# Side-chain substitutions in a minibinder against a DUF4129 domain-containing protein

A helical tyrosine, accompanied by a phenylalanine and a leucine, marks the binding site on this bacterial DUF4129 domain-containing protein. Charged residues and a loop bearing glycine, histidine and threonine make up much of the remainder. All structures and binding effects here are computational predictions, with no experimental measurement behind them.

Target sequence: MVRHSLTGPPDPGAPDRLTFIYRADVVEHLWRHGVHPTPSTPPERVREFVRELYKYEIRQLRGRMLRNEFPRAQYATRVEDLRRRYAVLSLVPRQFLA

Starting 86-residue minibinder: NKEIEDDYQYIKDFEKTFKSILKIKDRELRKSRLEFLHQQLKKFAKALMKRQKKTKDPEEKAAIEAFIDILKRLMKAVYKEYKALQ

Predicted structure:
Amino acid sequence: MVRHSLTGPPDPGAPDRLTFIYRADVVEHLWRHGVHPTPSTPPERVREFVRELYKYEIRQLRGRMLRNEFPRAQYATRVEDLRRRYAVLSLVPRQFLA
Amino acid sequence: NKEIEDDYQYIKDFEKTFKSILKIKDRELRKSRLEFLHQQLKKFAKALMKRQKKTKDPEEKAAIEAFIDILKRLMKAVYKEYKALQ
């Protein structure tokens, strides 16, 4: 039986196994959302996190409309503004990378 | 174990996201992002608990348990910051 090196969780201080180089324009967009990928961060996880954040913000915006916090006629425009702030989601995960 | 290494990296990304959120100057935006992060941490912890119940490998079980403990501590820290803004 072959003994494996998988004897426990990775050491938090272990050197990164670098595989990902992000496009600079994508990184700038991610920073606006508070997202700071490392070279070890898969773009699939980054995109999914940003997508979940977008969905959260849409739900918050809908709630504000239902509570009459702004005129309901403005809802469509506010949704479009929000969508523009998340334009990075028009890219597939591989397109996040240089 | 690739899956465990991926889980560990995701936790590191959560920690970095937390630090980044604390730098947000807009109080209401910072509060909203803390709530969102807490929800995402809870979601991931639940996924790990579910996977832990299904795995038979004792080393994998122990690794997942350690990650859940880290996530619970991180969730407490995030919640503390959120409450400070109430």
């Amino acid at each position: 039986m072959v003994r494996h090196s998988l004897t426990g969780p990775p050491d938090p201080g272990a050197p990164d196994r670098l595989t990902f180089i992000y496009r600079a324009d994508v990184v700038e967009h991610l920073w606006r959302h508070g997202v700071h990928p490392t070279p070890s961060t898969p773009p699939e996880r980054v995109r999914e996190f940003v997508r979940e954040l977008y969905k959260y913000e849409i739900r918050q915006l809908r709630g504000r409309m239902l509570r009459n916090e702004f005129p309901r006629a403005q809802y469509a425009t506010r949704v479009e503004d929000l969508r523009r702030r998340y334009a990075v989601l028009s890219l597939v995960p591989r397109q996040f990378l240089a | 174990n690739k899956e465990i290494e991926d889980d560990y990296q995701y936790i590191k990304d959560f920690e970095k996201t937390f630090k980044s959120i604390l730098k947000i100057k807009d109080r209401e935006l910072r509060k909203s992002r803390l709530e969102f992060l807490h929800q995402q941490l809870k979601k991931f912890a639940k996924a790990l608990m579910k996977r832990q119940k299904k795995t038979k490998d004792p080393e994998e079980k122990a690794a997942i348990e350690a990650f859940i403990d880290i996530l619970k501590r991180l969730m407490k820290a995030v919640y503390k910051e959120y409450k400070a803004l109430q």

The binder meets the site with two helices. Helix 1 runs along the target's G34–T41 loop and reaches target R45 and F49, while helix 2 faces target F49, E52, L53 and Y56. Each variant is made from, and compared with, the best design so far, called the incumbent. All substitutions are in the binder.

## 1. E35I

Binder E35, on helix 2, hydrogen-bonds to target Y56. The E35I variant's predicted affinity is maintained, and the incumbent stays. Isoleucine only grazes the tyrosine, and binder Q39 stops packing against it, but binder S32 gains a hydrogen bond to it, which may compensate.

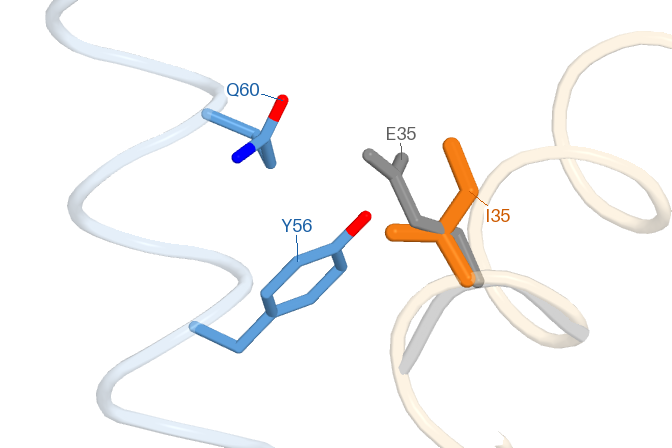
E35I near target Y56 and Q60, with the old side chain gray, the new one orange and target residues blue. Each close-up shows one of several predicted models, with close polar atoms joined by dashes; the text counts only contacts that most of the models share.

## 2. F14V+K43F

Binder F14, on helix 1, lightly touches target F49, and K43, on helix 2, forms a salt bridge with target E52. For predicted binding, the pair is strongly detrimental and is discarded. No reliable pose emerges. Phenylalanine cannot replace the charge pairing, and the smaller valine may undermine the binder's own packing, but these effects cannot be separated.

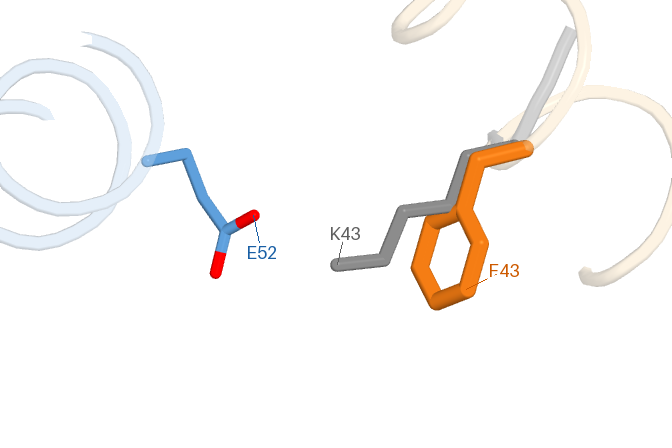
K43F beside target E52, with the variant laid onto the earlier pose.

## 3. D13N+F36L

Binder D13, on helix 1, packs against and hydrogen-bonds to target T41. Binder F36, on helix 2, lies against target F49, E52, L53 and Y56. The variant shows far poorer predicted binding and is dropped. Its placement on the target is uncertain, possibly because of the lost charge, the lost aromatic ring or both.

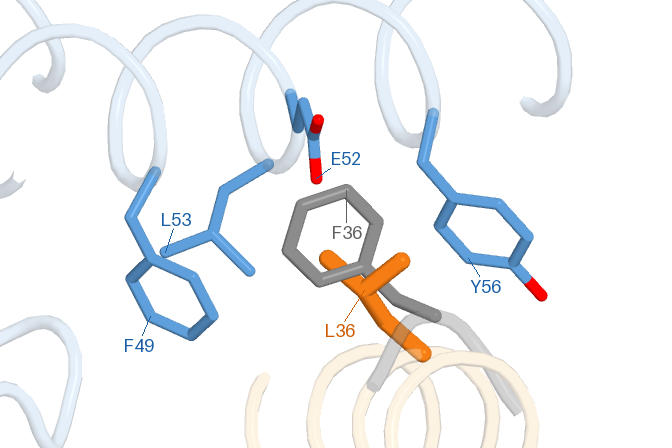
F36L with target F49, E52, L53 and Y56.

## 4. D7E+K43M

Binder D7, on helix 1, forms a salt bridge with target R45, as K43 does with target E52. This variant is predicted to bind less avidly than the incumbent, which is retained. The pose shifts, neither new residue holds a steady contact, and binder D6 loses its backbone hydrogen bond to target R45. Glutamate keeps the charge but changes its reach, while methionine removes a charge altogether, so either could loosen the fit.

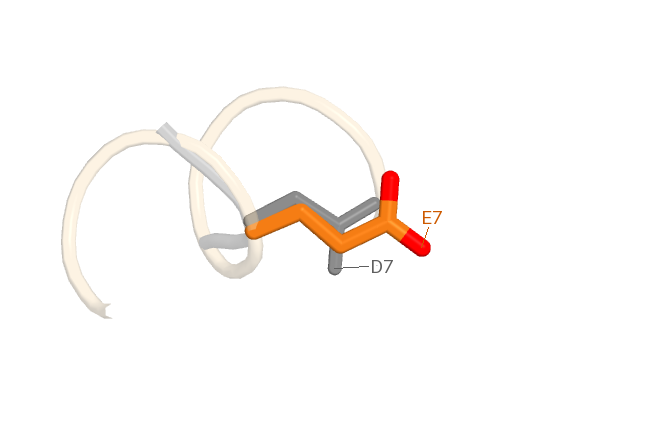
D7E, with the old binder laid onto the new pose and no target residue near enough to draw.

## 5. E5W

Binder E5, early in helix 1, has no steady target contact. Modelled in the complex, E5W seems no different as a binder and is not adopted. Tryptophan packs against target S40, while binder R33 loses its hydrogen bond to the backbone of target H33. Extra bulk at this edge appears to offer no net advantage.

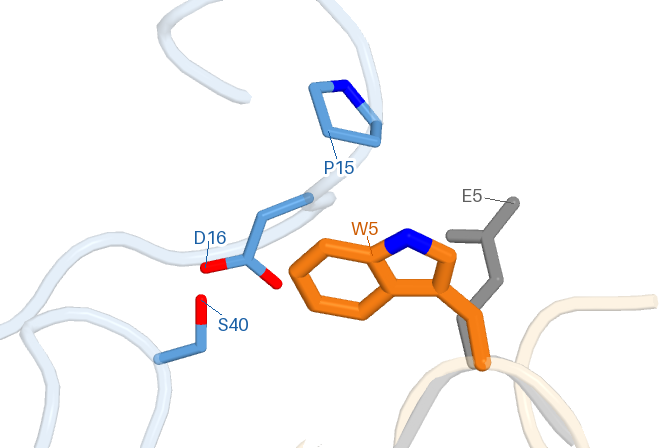
E5W near target P15, D16 and S40, with the old binder laid onto the new pose.

## 6. Y10H+A47K

Binder Y10, on helix 1, packs against target R45, whereas A47, on helix 2, makes no lasting contact. Predicted affinity increases greatly, and the variant becomes the incumbent. Histidine preserves the packing, K47 stays off the target, and binder D13 gains a salt bridge with target R45. The smaller ring may let the arginine reach the aspartate, although an indirect contribution from A47K cannot be excluded.

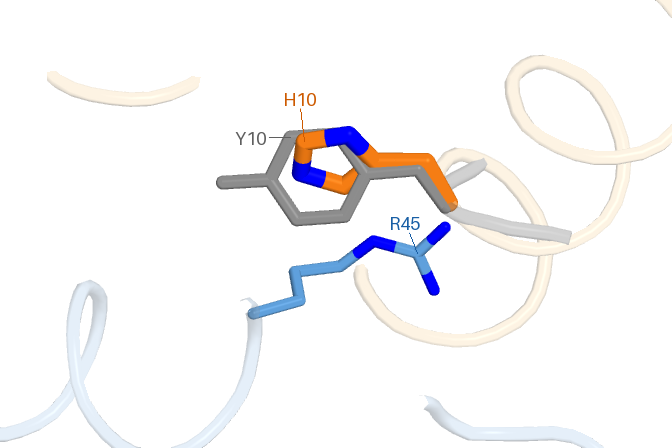
Y10H beside target R45.

## 7. T17S

Binder T17, on helix 1, packs against target F49. T17S is predicted to be detrimental to binding and is rejected. Serine only brushes target G34, V35 and F49. Binder S20 gains packing on target H36, and binder R33 a hydrogen bond to target H33, but these apparently do not make up for removing threonine's methyl group from beside the aromatic ring.

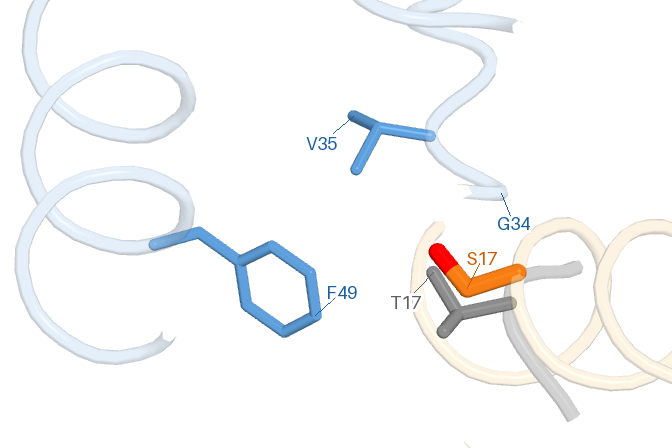
T17S with target G34, V35 and F49.

## 8. F36L+Q40M

Binder F36 rests on target F49, E52, L53 and Y56, and Q40, one turn along helix 2, packs against target E52 in the incumbent. The variant shows much poorer computed binding, so the incumbent stands. No dependable pose is found. F36L is shared with variant 3, which suggests a common cause without isolating it.

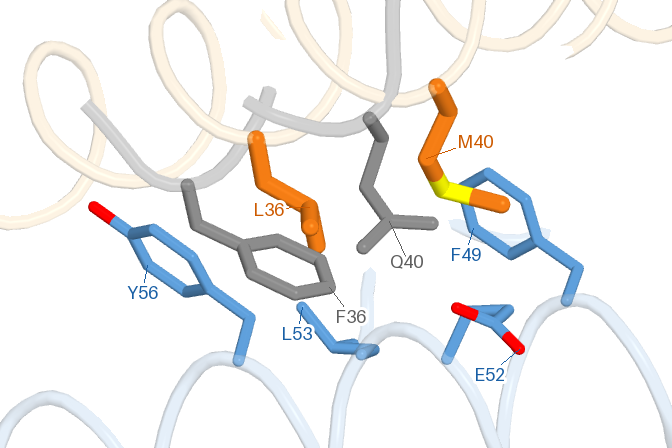
F36L+Q40M with target F49, E52, L53 and Y56.

## 9. H10E+F36L

Binder H10 packs against target R45, and F36 occupies the patch between target F49 and Y56. This variant is expected to bind far less avidly than the incumbent and is set aside. It adopts a different pose in which neither new residue steadily touches the target. Glutamate could in principle pair with the arginine, but the accompanying F36L prevents a fair assessment.

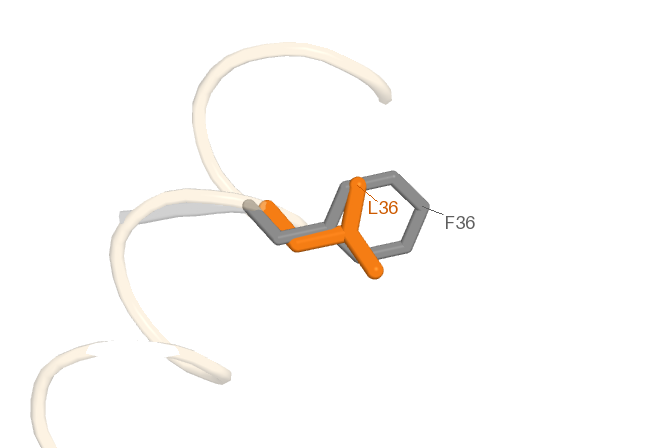
F36L, with the old binder laid onto the new pose and no target residue within drawing range.

## 10. F36L

Here binder F36, with its contacts to target F49, E52, L53 and Y56, is replaced alone. The modelled variant is seemingly a much weaker binder and is not kept. It has no well-defined pose. Leucine is hydrophobic but lacks the broad, flat ring that presumably spans this patch. F36L alone could therefore account for the losses in variants 3, 8 and 9, leaving its partner substitutions unjudged.

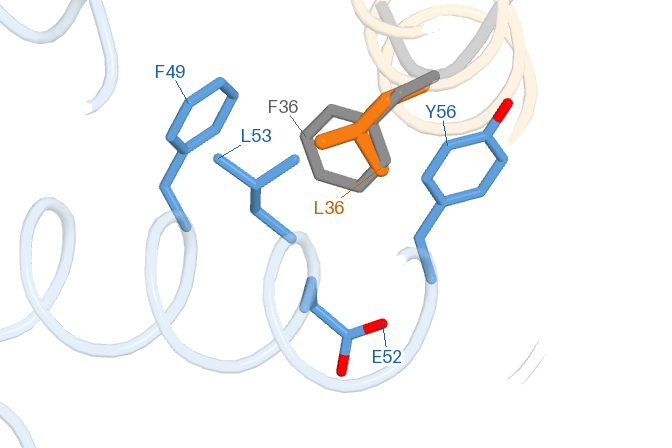
F36L with target F49, E52, L53 and Y56, the variant laid onto the earlier pose.

## 11. S20G+S32G

Binder S20, on helix 1, packs against target G34 and hydrogen-bonds to target H36. Binder S32, on helix 2, has a backbone hydrogen bond with target Y56. Predicted affinity increases, and both substitutions enter the incumbent. The glycines only skim those same residues. Binder R33 gains a hydrogen bond to target H33, while binder Q9 loses one to target T38. Removing side chains may let the helices settle more comfortably, but neither substitution can be credited alone.

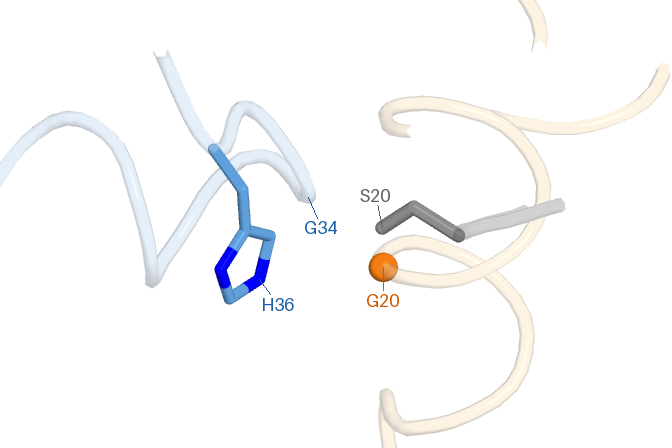
S20G beside target G34 and H36.

## 12. E5K

Binder E5 still has no steady partner on the target. For predicted binding, the charge reversal E5K is neutral, and the incumbent is unchanged. Lysine likewise makes no stable contact, although binder Q9 recovers its hydrogen bond to target T38. Charge seems to matter little at this position.

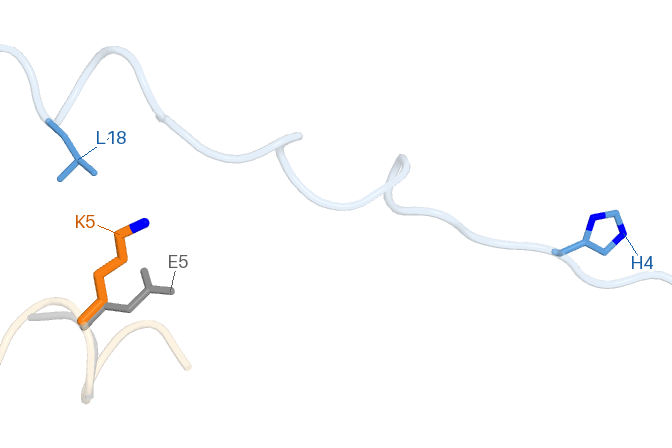
E5K near target H4 and L18.

## 13. E5L+F36N

Binder E5 lies outside the steady interface, while F36 packs on target F49, E52, L53 and Y56. The variant shows far poorer predicted binding and is discarded. The pose changes, with neither replacement engaging the target. Given the tolerance of position 5, the likelier cause is the small, polar asparagine, a poor match for a largely hydrophobic patch.

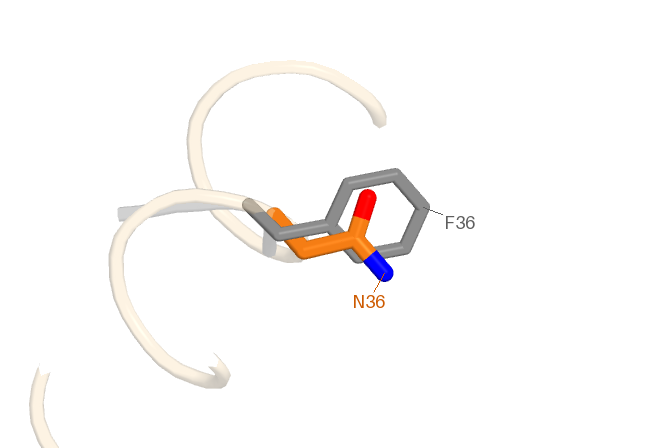
F36N, with the old binder laid onto the new pose and no target residue close enough to show.

## 14. E5S+Q9L

Binder E5 makes no regular contact, and Q9, a turn further along helix 1, packs against target S40. This variant is predicted to bind about as well as the incumbent, which remains in place. S5 stays free, and L9 lightly touches target S40 and R45. This end of the helix apparently tolerates varied chemistry.

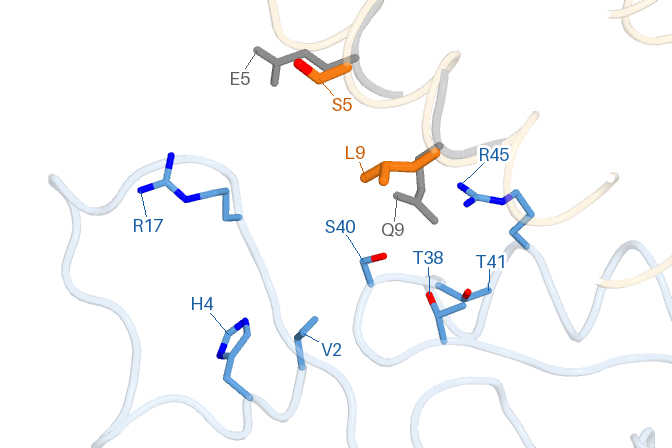
E5S+Q9L near target V2, H4, R17, T38, S40, T41 and R45.

## 15. R33H

Binder R33, on helix 2, hydrogen-bonds to target H33, including its backbone, packs against target H33 and L53, and forms a salt bridge with target E57. In the modelled complex, R33H is seemingly a stronger binder, and it becomes the incumbent. The new histidine keeps the packing but none of those polar bonds, and binder Q39 stops packing on target Y56. The contacts do not explain the gain, though a compact ring may cost less to immobilize than a long, flexible arginine.

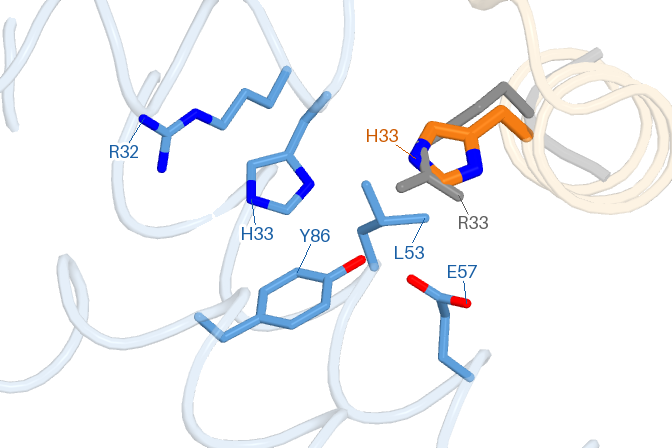
Binder R33H with target R32, H33, L53, E57 and Y86.

## 16. G32Q+F36L

Binder G32 grazes target Y56, beside the patch covered by binder F36. The variant's predicted affinity decreases sharply, and it is dropped. The binder takes another pose, with neither Q32 nor L36 in steady contact. Because F36L alone causes a large predicted loss, this says little about glutamine at position 32.

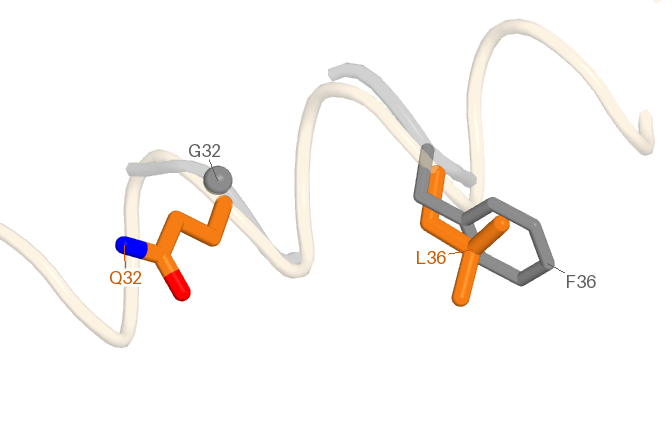
G32Q+F36L, with the old binder laid onto the new pose and no target residue near enough to appear.

## 17. G20Q+I24E

Binder G20 lightly touches target G34 and H36, and I24, in the loop after helix 1, skims target R32, H33 and G34. The pair is strongly detrimental to predicted binding and is not carried forward. Q20 packs against target G34, but E24 has no steady contact, and binder L37 loses its packing on target F49. Added bulk against the target loop may displace helix 2, or a charge at position 24 may disturb local packing.

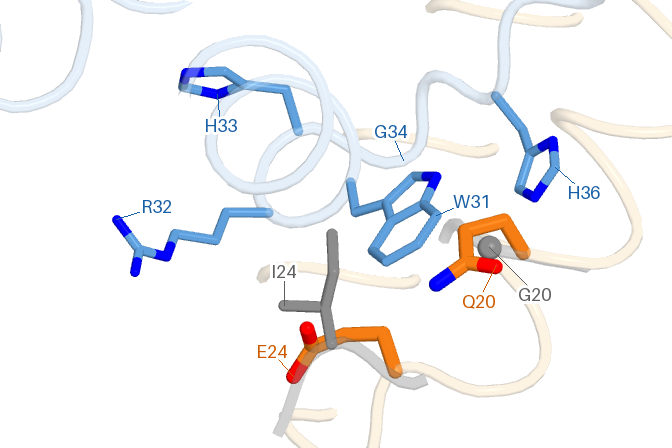
G20Q+I24E near target W31, R32, H33, G34 and H36.

## 18. G20N+Q39N

Binder G20 sits close to target G34 and H36, and Q39, on helix 2, just reaches target Y56. The variant shows much poorer predicted binding, and the incumbent is kept. N20 packs on both loop residues and hydrogen-bonds to target H36, while N39 loses touch. Packing of binder K16 on target T38 and binder L37 on target F49 disappears. As in variant 17, a larger residue at position 20 may gain local contacts at the expense of the wider fit, though it is not tested alone.

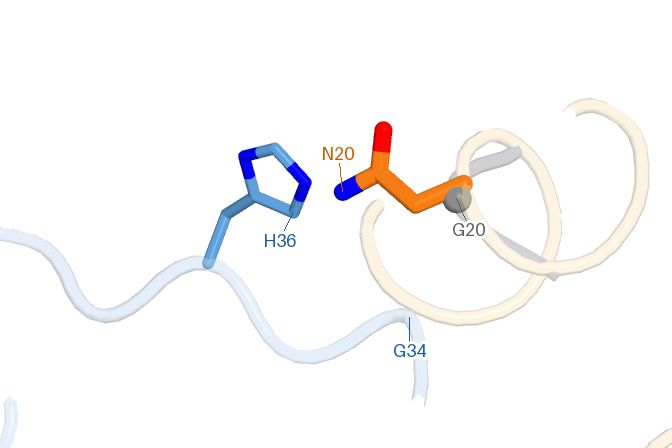
G20N beside target G34 and H36, with the old binder laid onto the new pose.

## Final design and the target's preferences

The best design is variant 15, which carries Y10H+S20G+S32G+R33H+A47K. It is predicted to bind far better than the starting design, with a confidently modelled interface.

Final sequence: NKEIEDDYQHIKDFEKTFKGILKIKDRELRKGHLEFLHQQLKKFAKKLMKRQKKTKDPEEKAAIEAFIDILKRLMKAVYKEYKALQ

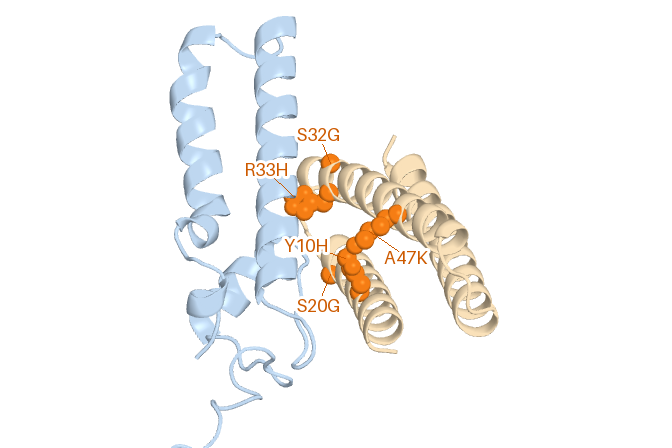
The final complex, with the target pale blue, the binder pale orange and side chains that differ from the start as orange spheres.

The predictions favor, above all, phenylalanine at binder position 36, against target F49, E52, L53 and Y56. Binder T17, L37 and Q40 also pack on target F49, and threonine is preferred to serine at position 17. Beside this patch, histidine at binder position 33 is favored over arginine for packing on target H33 and L53.

On helix 1, the favored arrangement places binder H10 against target R45, with binder D13 pairing with that arginine and hydrogen-bonding to target T41. Binder K16 rests on target H36 and T38. Glycines suit binder positions 20 and 32, facing the target loop and Y56, although they were introduced together, as were H10 and K47. Binder positions 5, 9 and 35 tolerate the substitutions tried.

The predictions argue against replacing binder F36 with a smaller, non-aromatic residue or trimming T17. More tentatively, they disfavor bulk at position 20 and substitution of K43, both seen only alongside other changes. Additional hydrogen bonds or salt bridges do not by themselves mean stronger predicted binding at this site.